# A nanobody on the loops of a deazaflavin-dependent oxidoreductase

The surface covered by the nanobody consisted mainly of two loops and their neighbouring helices, where exposed backbone lay among hydrophobic and charged side chains. It belonged to a nitroreductase family deazaflavin-dependent oxidoreductase from the Terrabacteria group. All structures and binding outcomes were computed, and none was measured.

Target sequence: MSVDDAVARALDIGPESSPVERTIDITTLGRRSGIPRRIEVWLHRVDGRWYLTGMPVHRDWYANLQANPRFVVHLKHGVTADLPATARPVDEPTRRRVITAVLDLQNQPEIAARVGGHQDLDEWLARSPLVEVVFDNRGEG

Starting nanobody: QVQLQESGGGLVQAGGSLRLSCAASGSLGGDYAMGWYRQAPGKQREFVAISVRDDTDYAGSVKGRFTISRDNAKNTVYLQMNSLEPEDTAVYYCNVKTPYKQYWGQGTQVTVSA

Co-folded model of the target and the binder:
């Protein structure tokens, strides 16, 4: 299996994907310092597009991407790859659909137990970070 | 494991003030937020306030009356509640959020009498 095939499979996130399979790192530039910051987050896929979101609080990674939308996605489970990407803002109707889909997954009993209980949709809609991930020059690999 | 201990609840008359505290013990790493939720009888738990680094956010119903602050050396968050109203009566819960996990305190009762 080629590296491009392994990357495509790792990005093919679906309802059956495990928490481990969703886990990636991202590297963003600090909005004030310009220093690279690498953190662990979950990658989501809804309606064929990729997203970053998280607990309903304003996060450094989100503020960094608002200041500099170019970043790197680091795949680390099943394949190791560094994928240049751009964060794209999400309009309100799409935000509602995406966060609803993410919470449909995260509120399943097994996953909810791992993340500290039930996640409230209104709270996530009000305060969760959300960007679309657009992979740079990914076409054919 | 993270443990949260709230204090500062009690009975107060409308117009009064209370200060809640929540101390976190255990290792949280460097990327976490601390905040407060509340649950009134017969209602769902609702967001009150949260602090992450230099940023804060408040529910609309408490903005201007409540102030969240944080002492990172003590891993402690405070909620200064001024101009209390009977509608603020609830159990107040400390909450800590890492990137994809959260922790809850056991709660402290705040009762505001008319």
């Amino acid at each position: 299996m080629s590296v491009d095939d392994a990357v495509a499979r790792a990005l093919d996130i679906g309802p059956e994907s495990s928490p481990v399979e969703r886990t990636i790192d991202i590297t963003t530039l600090g909005r004030r310092s310009g220093i690279p910051r690498r953190i662990e987050v979950w990658l989501h896929r809804v309606d064929g597009r990729w997203y970053l979101t998280g607990m309903p609080v304003h996060r450094d990674w989100y503020a960094n991407l608002q200041a500099n939308p170019r970043f790197v996605v680091h795949l680390k489970h099943g394949v190791t790859a560094d994928l240049p990407a751009t964060a794209r803002p999400v309009d309100e109707p799409t935000r509602r659909r995406v966060i609803t889909a993410v919470l449909d997954l995260q509120n399943q009993p097994e996953i909810a137990a791992r993340v500290g209980g039930h996640q409230d949709l209104d709270e996530w809609l009000a305060r969760s970070p959300l960007v679309e991930v657009v992979f740079d020059n990914r076409g054919e690999g | 494991q993270v443990q949260l201990q709230e204090s500062g609840g009690g009975l107060v008359q409308a117009g009064g003030s209370l200060r809640l505290s929540c101390a976190a013990s255990g290792s949280l790493g460097g990327d976490y937020a601390m905040g407060w939720y509340r649950q009134a009888p017969g209602k769902q738990r609702e967001f009150v306030a949260i602090s992450v680094r230099d940023d804060t956010d408040y529910a609309g119903s408490v903005k201007g009356r409540f102030t969240i602050s944080r002492d990172n050396a003590k891993n402690t968050v405070y909620l200064q509640m001024n101009s209390l109203e009977p509608e603020d009566t609830a159990v107040y819960y400390c909450n800590v959020k890492t990137p994809y996990k959260q922790y809850w305190g056991q709660g402290t009762q705040v009762t505001v009498s008319a």

Numbering runs sequentially along each chain, without an antibody scheme. Each step mutated the running best, initially the starting nanobody, and was compared with it. Residues belong to the binder unless assigned to the target.

## CDR3 and CDR2 along the target's Met55–Asp60 loop

For Val52→Ile + Asp54→Asn + Lys97→Gly + Pro99→Leu, the predicted consequence was much weaker binding. In CDR3, Lys97 had lain against the target's Met55, Pro56 and Val57, while Pro99 made a backbone hydrogen bond to target Met55. The variant could not be placed reliably, perhaps because it lost both the lysine's packing and the proline's rigidity.

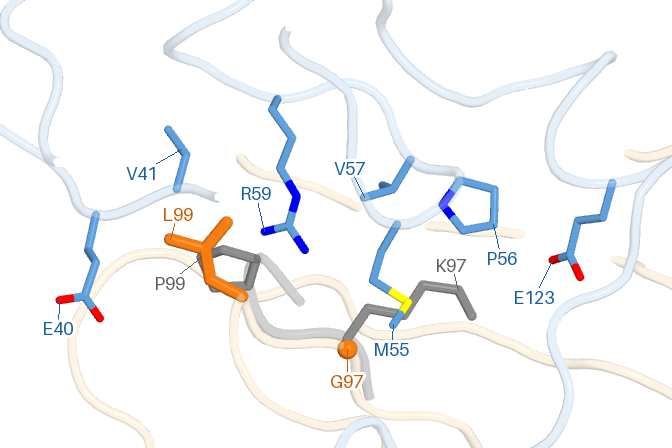
Pro99→Leu and Lys97→Gly are overlaid on the earlier pose near target Met55, Pro56 and Val57, with old side chains gray, new ones orange and target residues blue. Here and below, any dashes link polar atoms that lie close in one sampled model; the description keeps to bonds found in a majority of the models.

Ala33→Leu + Pro99→Thr likely disfavored complex formation. Ala33 in CDR1 had rested on the target's Val57, where leucine may have been too large, and threonine may have loosened CDR3. No dependable pose emerged to test either idea.

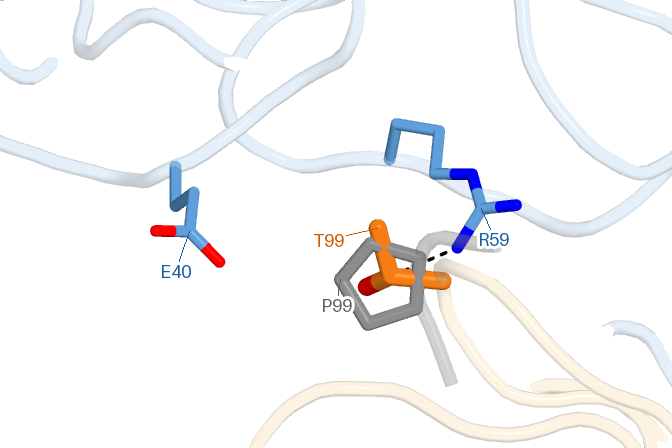
Pro99→Thr is shown with target Glu40 and Arg59.

Once Val52→Asp + Arg53→Asn was made, the predicted interaction was strengthened, and this became the running best. In CDR2, position 52 moved from the target's Val57 to its His58, while position 53 exchanged a salt bridge with target Asp60 for a hydrogen bond. Short polar side chains may have suited this exposed loop, although Asp52 now lay near the like charge of target Asp60.

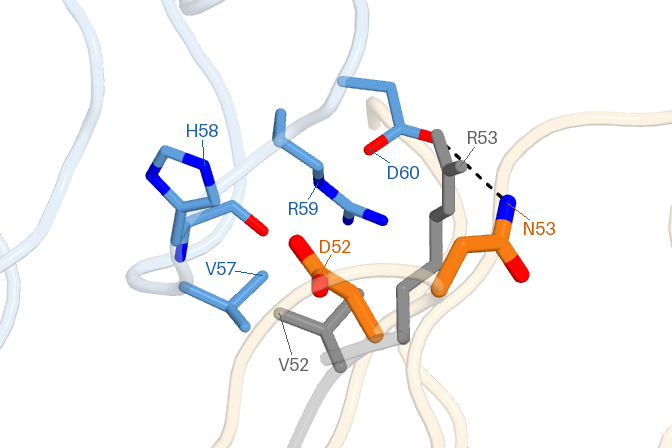
Val52→Asp and Arg53→Asn are shown with target Val57, His58, Arg59 and Asp60.

## CDR1, CDR2 and the tip of CDR3

With Asp31→Pro + Asp52→Gly + Asp57→Ser + Tyr100→Trp, predicted binding worsened greatly. Asp31 and Asp57 had formed salt bridges with the target's Arg59 and Arg127, respectively, and Tyr100 had hydrogen-bonded to its Glu40. The pose became uncertain, plausibly because three acids had been removed beside an arginine-rich surface.

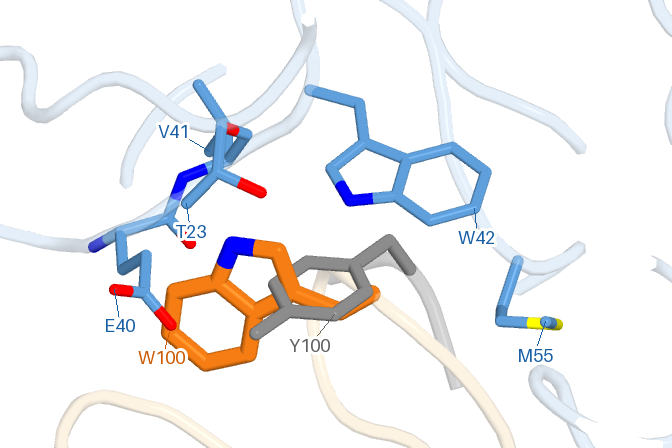
Tyr100→Trp is overlaid on the earlier pose near target Glu40, Val41 and Trp42.

Tyr32→Val + Asp52→Tyr + Pro99→Leu + Gln102→Arg likely disfavored the complex strongly. Tyr32 had only grazed the target, but Gln102 in CDR3 had hydrogen-bonded to the backbone of target Val115 and Gly116. Larger side chains at 52, 99 and 102 may have crowded both target loops, though no credible pose was found.

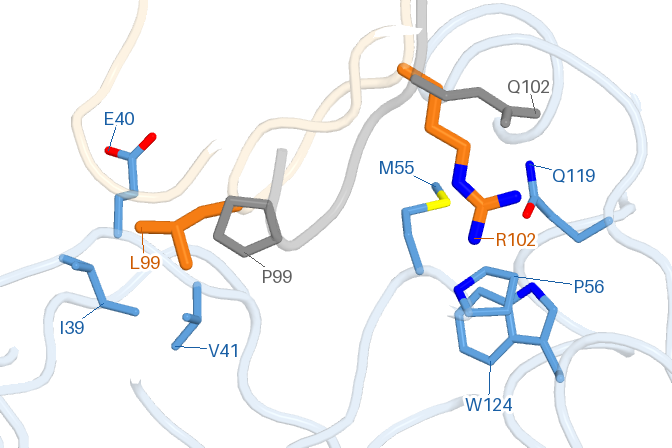
Pro99→Leu and Gln102→Arg are overlaid on the earlier pose near target Val41, Met55 and Gln119.

After Asp31→Gln + Asp54→Leu + Thr98→Trp + Tyr100→Phe, the modelled interaction was severely undermined. The mutations removed the charges that had paired Asp31 with the target's Arg59, and Asp54 with its Arg31 and Arg32. They also put a large ring where Thr98 had made a backbone hydrogen bond with target Arg59. The unresolved pose left these causes inseparable.

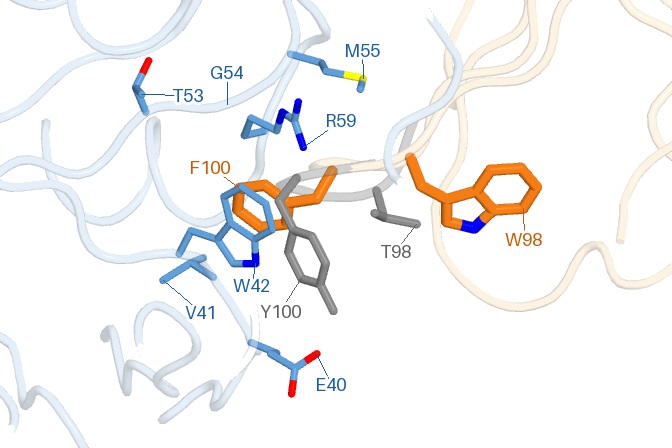
Tyr100→Phe and Thr98→Trp are shown with target Glu40, Trp42, Met55 and Arg59.

The computed consequence of Asp52→Glu + Tyr100→Pro was weaker binding. The binder shifted: Glu52 reached the backbone of the target's His58, and Lys97 gained a salt bridge with its Glu123. However, Pro100 gave up the tyrosine's contacts with target Glu40, Val41 and Trp42, Ala33 and Ile50 stopped packing on target Val57, and Asn53 lost its hydrogen bond. Which change tipped the balance was unclear.

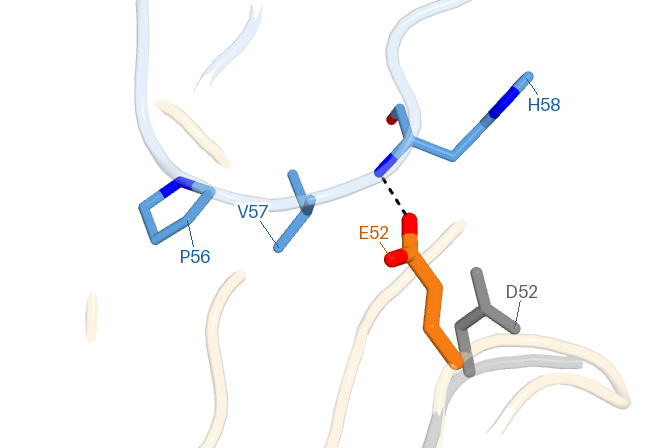
Asp52→Glu is shown with target Pro56, Val57 and His58, the old binder laid onto the new pose.

Asp31→Glu + Tyr100→Phe likely favored complex formation, and both mutations were carried forward. The binder shifted here too, leaving Phe100 with only glancing contacts. The longer Glu31 kept the salt bridge to the target's Arg59 and added a hydrogen bond to the backbone of its Asp60, despite their like charges. Asp52 escaped that same target acid and hydrogen-bonded to the backbone of target His58, against which Asn53 now packed. This closer fit to the loop probably outweighed the tyrosine's lost contacts.

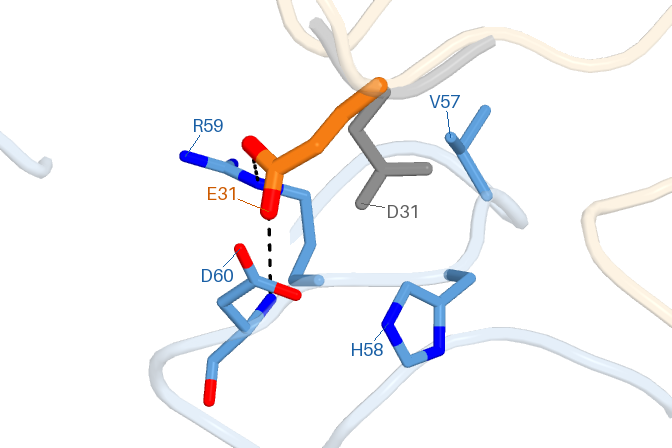
Asp31→Glu is shown with target His58, Arg59 and Asp60, the old binder laid onto the new pose.

## The target's His58 and its Val115–Gln119 loop

Once Ile50→Glu + Asp52→Ser + Asp55→Ala + Lys101→Arg was made, the predicted interaction was weakened. Glu50 replaced packing on the target's Arg127 with a salt bridge, Ala55 met its His58, and Arg101 reached the backbone of its Ala113 and Arg114. Yet Ser52 lost the hydrogen bond to target His58, and the salt bridges of Glu31 and Lys97 disappeared. The gains apparently did not repay these losses.

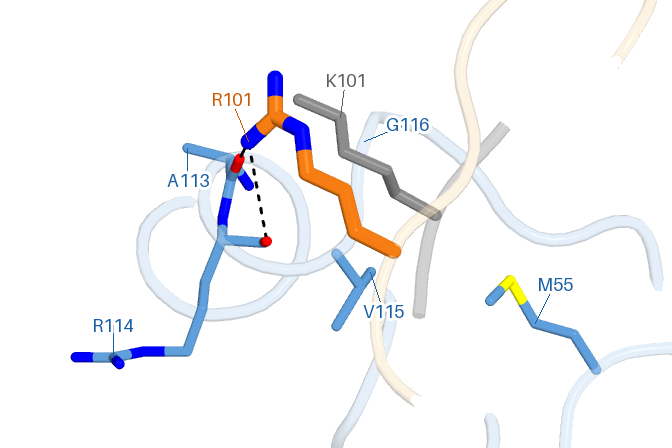
Lys101→Arg is shown with target Ala113, Arg114, Val115 and Gly116.

For Asp52→Glu + Gln102→Leu, the calculations indicated far poorer binding. Glu52 reproduced the aspartate's contacts, but Leu102 could not make the glutamine's side-chain hydrogen bonds to the backbone of target Gly116 and His118. That loss was the more evident explanation, although Asn53 also left the target's His58 and Lys97 left its Met55.

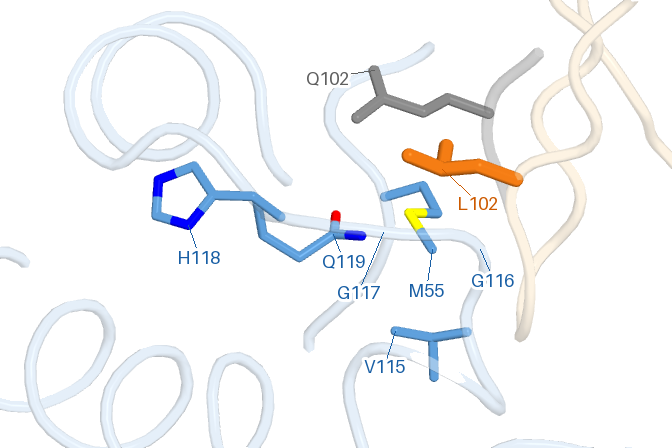
Gln102→Leu is shown with target Met55, Val115, Gly116 and His118.

Ile50→Glu + Gln102→Leu likely disfavored association by a wide margin. Isoleucine's packing on the target's Arg127 was given up along with the glutamine amide, and the binder found no well-defined position. The recurrence of Leu102 added to the suspicion that the amide mattered, without isolating it.

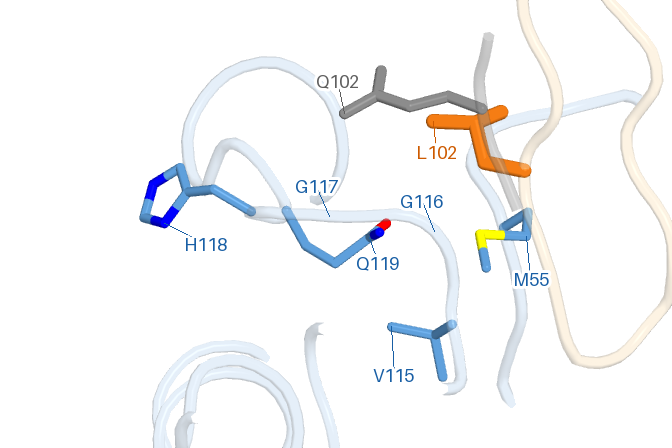
Gln102→Leu is shown beside the target loop from Val115 to Gln119.

Following Glu31→Asp + Ala33→Lys, the predicted interaction was greatly undermined. Glu31 had spanned the target's Arg59 and Asp60, while Ala33 had just brushed its Val57. Since earlier designs had accommodated Asp31, the long, charged lysine was the likelier obstacle, but the pose was too uncertain to confirm this.

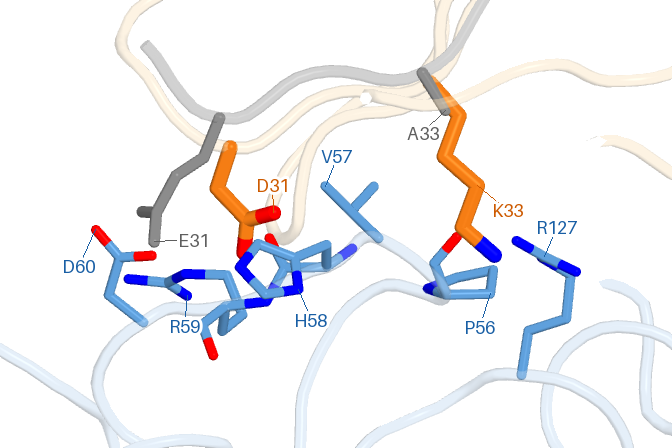
Glu31→Asp and Ala33→Lys are overlaid on the earlier pose near target Val57, Arg59 and Asp60.

With Asp52→Ile + Thr98→Arg, computed binding fell sharply. Ile52 retained packing on the target's Val57 but lost all hold on its His58, and Glu31 lost its salt bridge. Arg98 remained as peripheral as the threonine. Phe100 gained packing on target Glu40, Val41 and Trp42, which apparently could not replace the polar contacts.

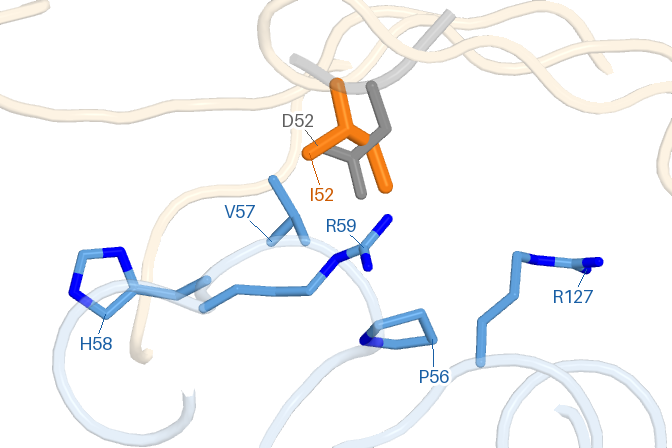
Asp52→Ile is shown with target Val57, His58 and Arg59.

## The rim at target Arg127 and the central loops

Leu28→Ile + Tyr32→Asn + Asp57→Trp + Phe100→Met likely favored complex formation, giving a new running best. Ile28 in CDR1 made no lasting contact, and Asn32 and Met100 scarcely reached the target. The clearest change was in CDR2, where Trp57 packed on the target's Arg127, which the aspartate had by then only skimmed. An indole makes a good partner for arginine, although its contribution was not isolated.

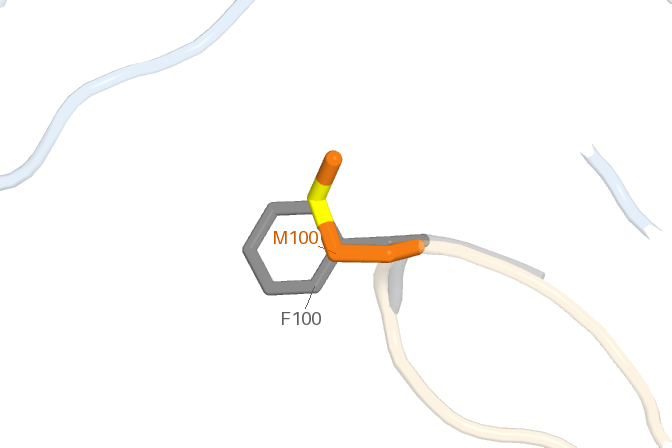
Phe100→Met is shown, with no target residue near enough to be drawn.

Once Glu31→Lys + Ala33→Ser + Ile50→Val + Asp52→Val was made, the modelled interaction was badly undermined. Lysine put a positive charge where Glu31 had paired with the target's Arg59, and Val52 could not repeat the aspartate's hydrogen bond to target His58. Either might explain why no trustworthy pose remained.

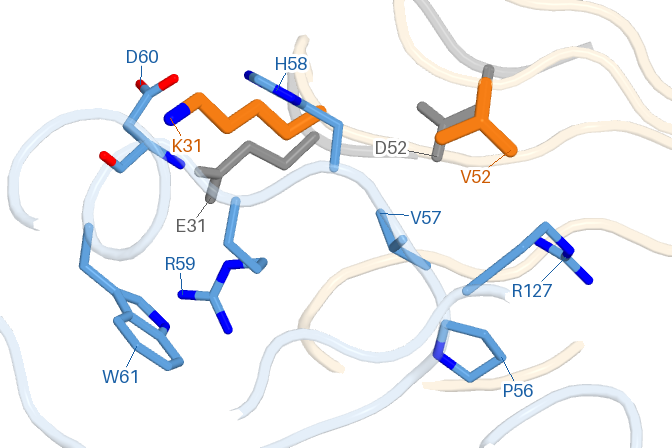
Glu31→Lys and Asp52→Val are overlaid on the earlier pose near target His58, Arg59 and Asp60.

The predicted result of Asn32→Tyr + Asn53→Arg + Trp57→Asp + Pro99→Ala was much worse binding. Arg53 and Asp57 formed salt bridges with the target's Asp60 and Arg127, respectively. However, the tryptophan's packing was gone, Ala99 only grazed target Arg59 where proline had packed, and Lys97 lost its pairing with target Glu123. Exposed salt bridges compete with water, which may be why the new ones did not compensate.

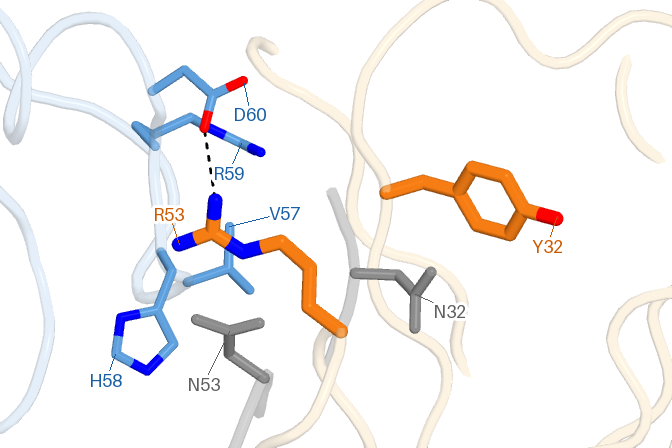
Asn53→Arg and Asn32→Tyr are shown with target Val57, His58, Arg59 and Asp60.

Pro99→Tyr + Gln102→Phe likely disfavored the complex. Tyr99 still lay against the target's Arg59, and Phe102 spread across its Val115–Gln119 loop, but the side-chain hydrogen bonds to target Gly116 and His118 were lost. Broader packing seemed not to make up for the missing amide, the more flexible CDR3, or both.

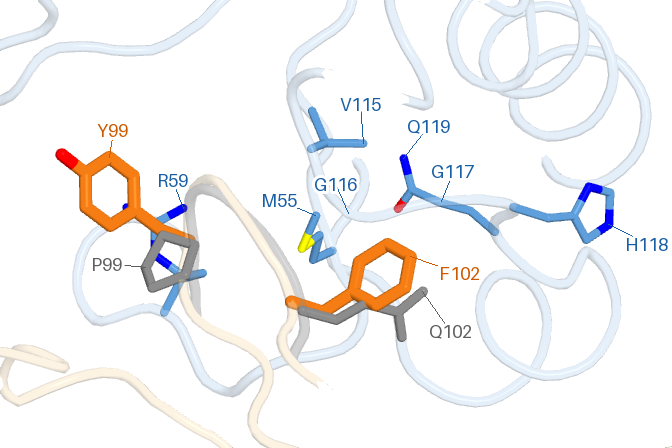
Gln102→Phe and Pro99→Tyr are shown with target Arg59, Gly116, His118 and Gln119.

After Asp52→Gly + Lys97→Arg + Thr98→Ala + Lys101→Leu, the predicted interaction was greatly weakened. Glycine removed the side chain facing the target's His58, arginine altered the group paired with its Glu123, and leucine replaced the lysine resting on its Val115. Without a settled pose, no single cause could be assigned.

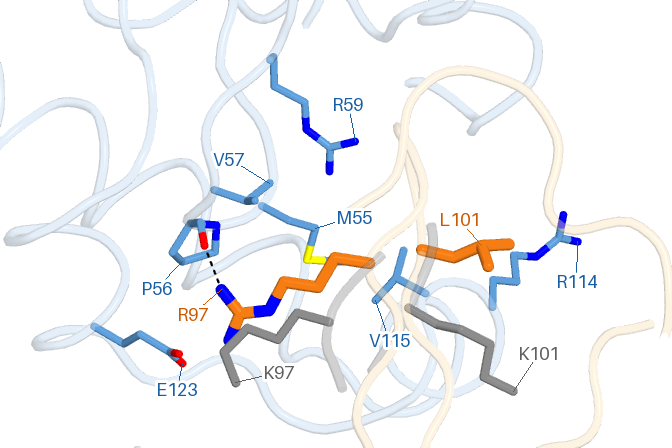
Lys97→Arg and Lys101→Leu are shown with target Met55, Pro56, Val115 and Glu123.

## What the target wanted from a binder

The best design overall carried Leu28→Ile + Asp31→Glu + Tyr32→Asn + Val52→Asp + Arg53→Asn + Asp57→Trp + Tyr100→Met. It had a confidently modelled interface and was predicted to bind far better than the start.

Final nanobody: QVQLQESGGGLVQAGGSLRLSCAASGSIGGENAMGWYRQAPGKQREFVAISDNDDTWYAGSVKGRFTISRDNAKNTVYLQMNSLEPEDTAVYYCNVKTPMKQYWGQGTQVTVSA

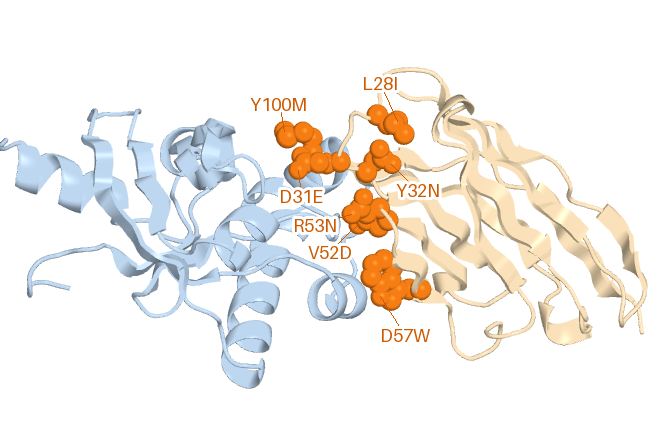
The whole final complex is shown with the target pale blue, the binder pale orange and side chains that differ from the start as orange spheres.

The predictions favored polar side chains able to reach the target's exposed backbone: Glu31 at target Asp60, also pairing with target Arg59; Asp52 at target His58, with Asn53 packed alongside; and Gln102 at target Gly116 and His118. Lys97 supplied both a long chain for the target's Met55 and Pro56 and a charge for its Glu123. Pro99 and Lys101 packed on target Arg59 and Val115, respectively, while nonpolar Ile50 and aromatic Trp57 covered target Arg127. Framework Tyr37 and Trp104 added hydrogen bonds to target Glu123 and Gly116. Position 100 did not need an aromatic ring.

Because mutations always came in groups, the cautions remained inferences. The predictions argued against removing the acids at 31 and 52, enlarging Ala33, replacing Lys97 or Pro99, and trading the Gln102 amide for hydrophobic bulk. They also disfavored new salt bridges gained at the expense of existing packing and backbone hydrogen bonds.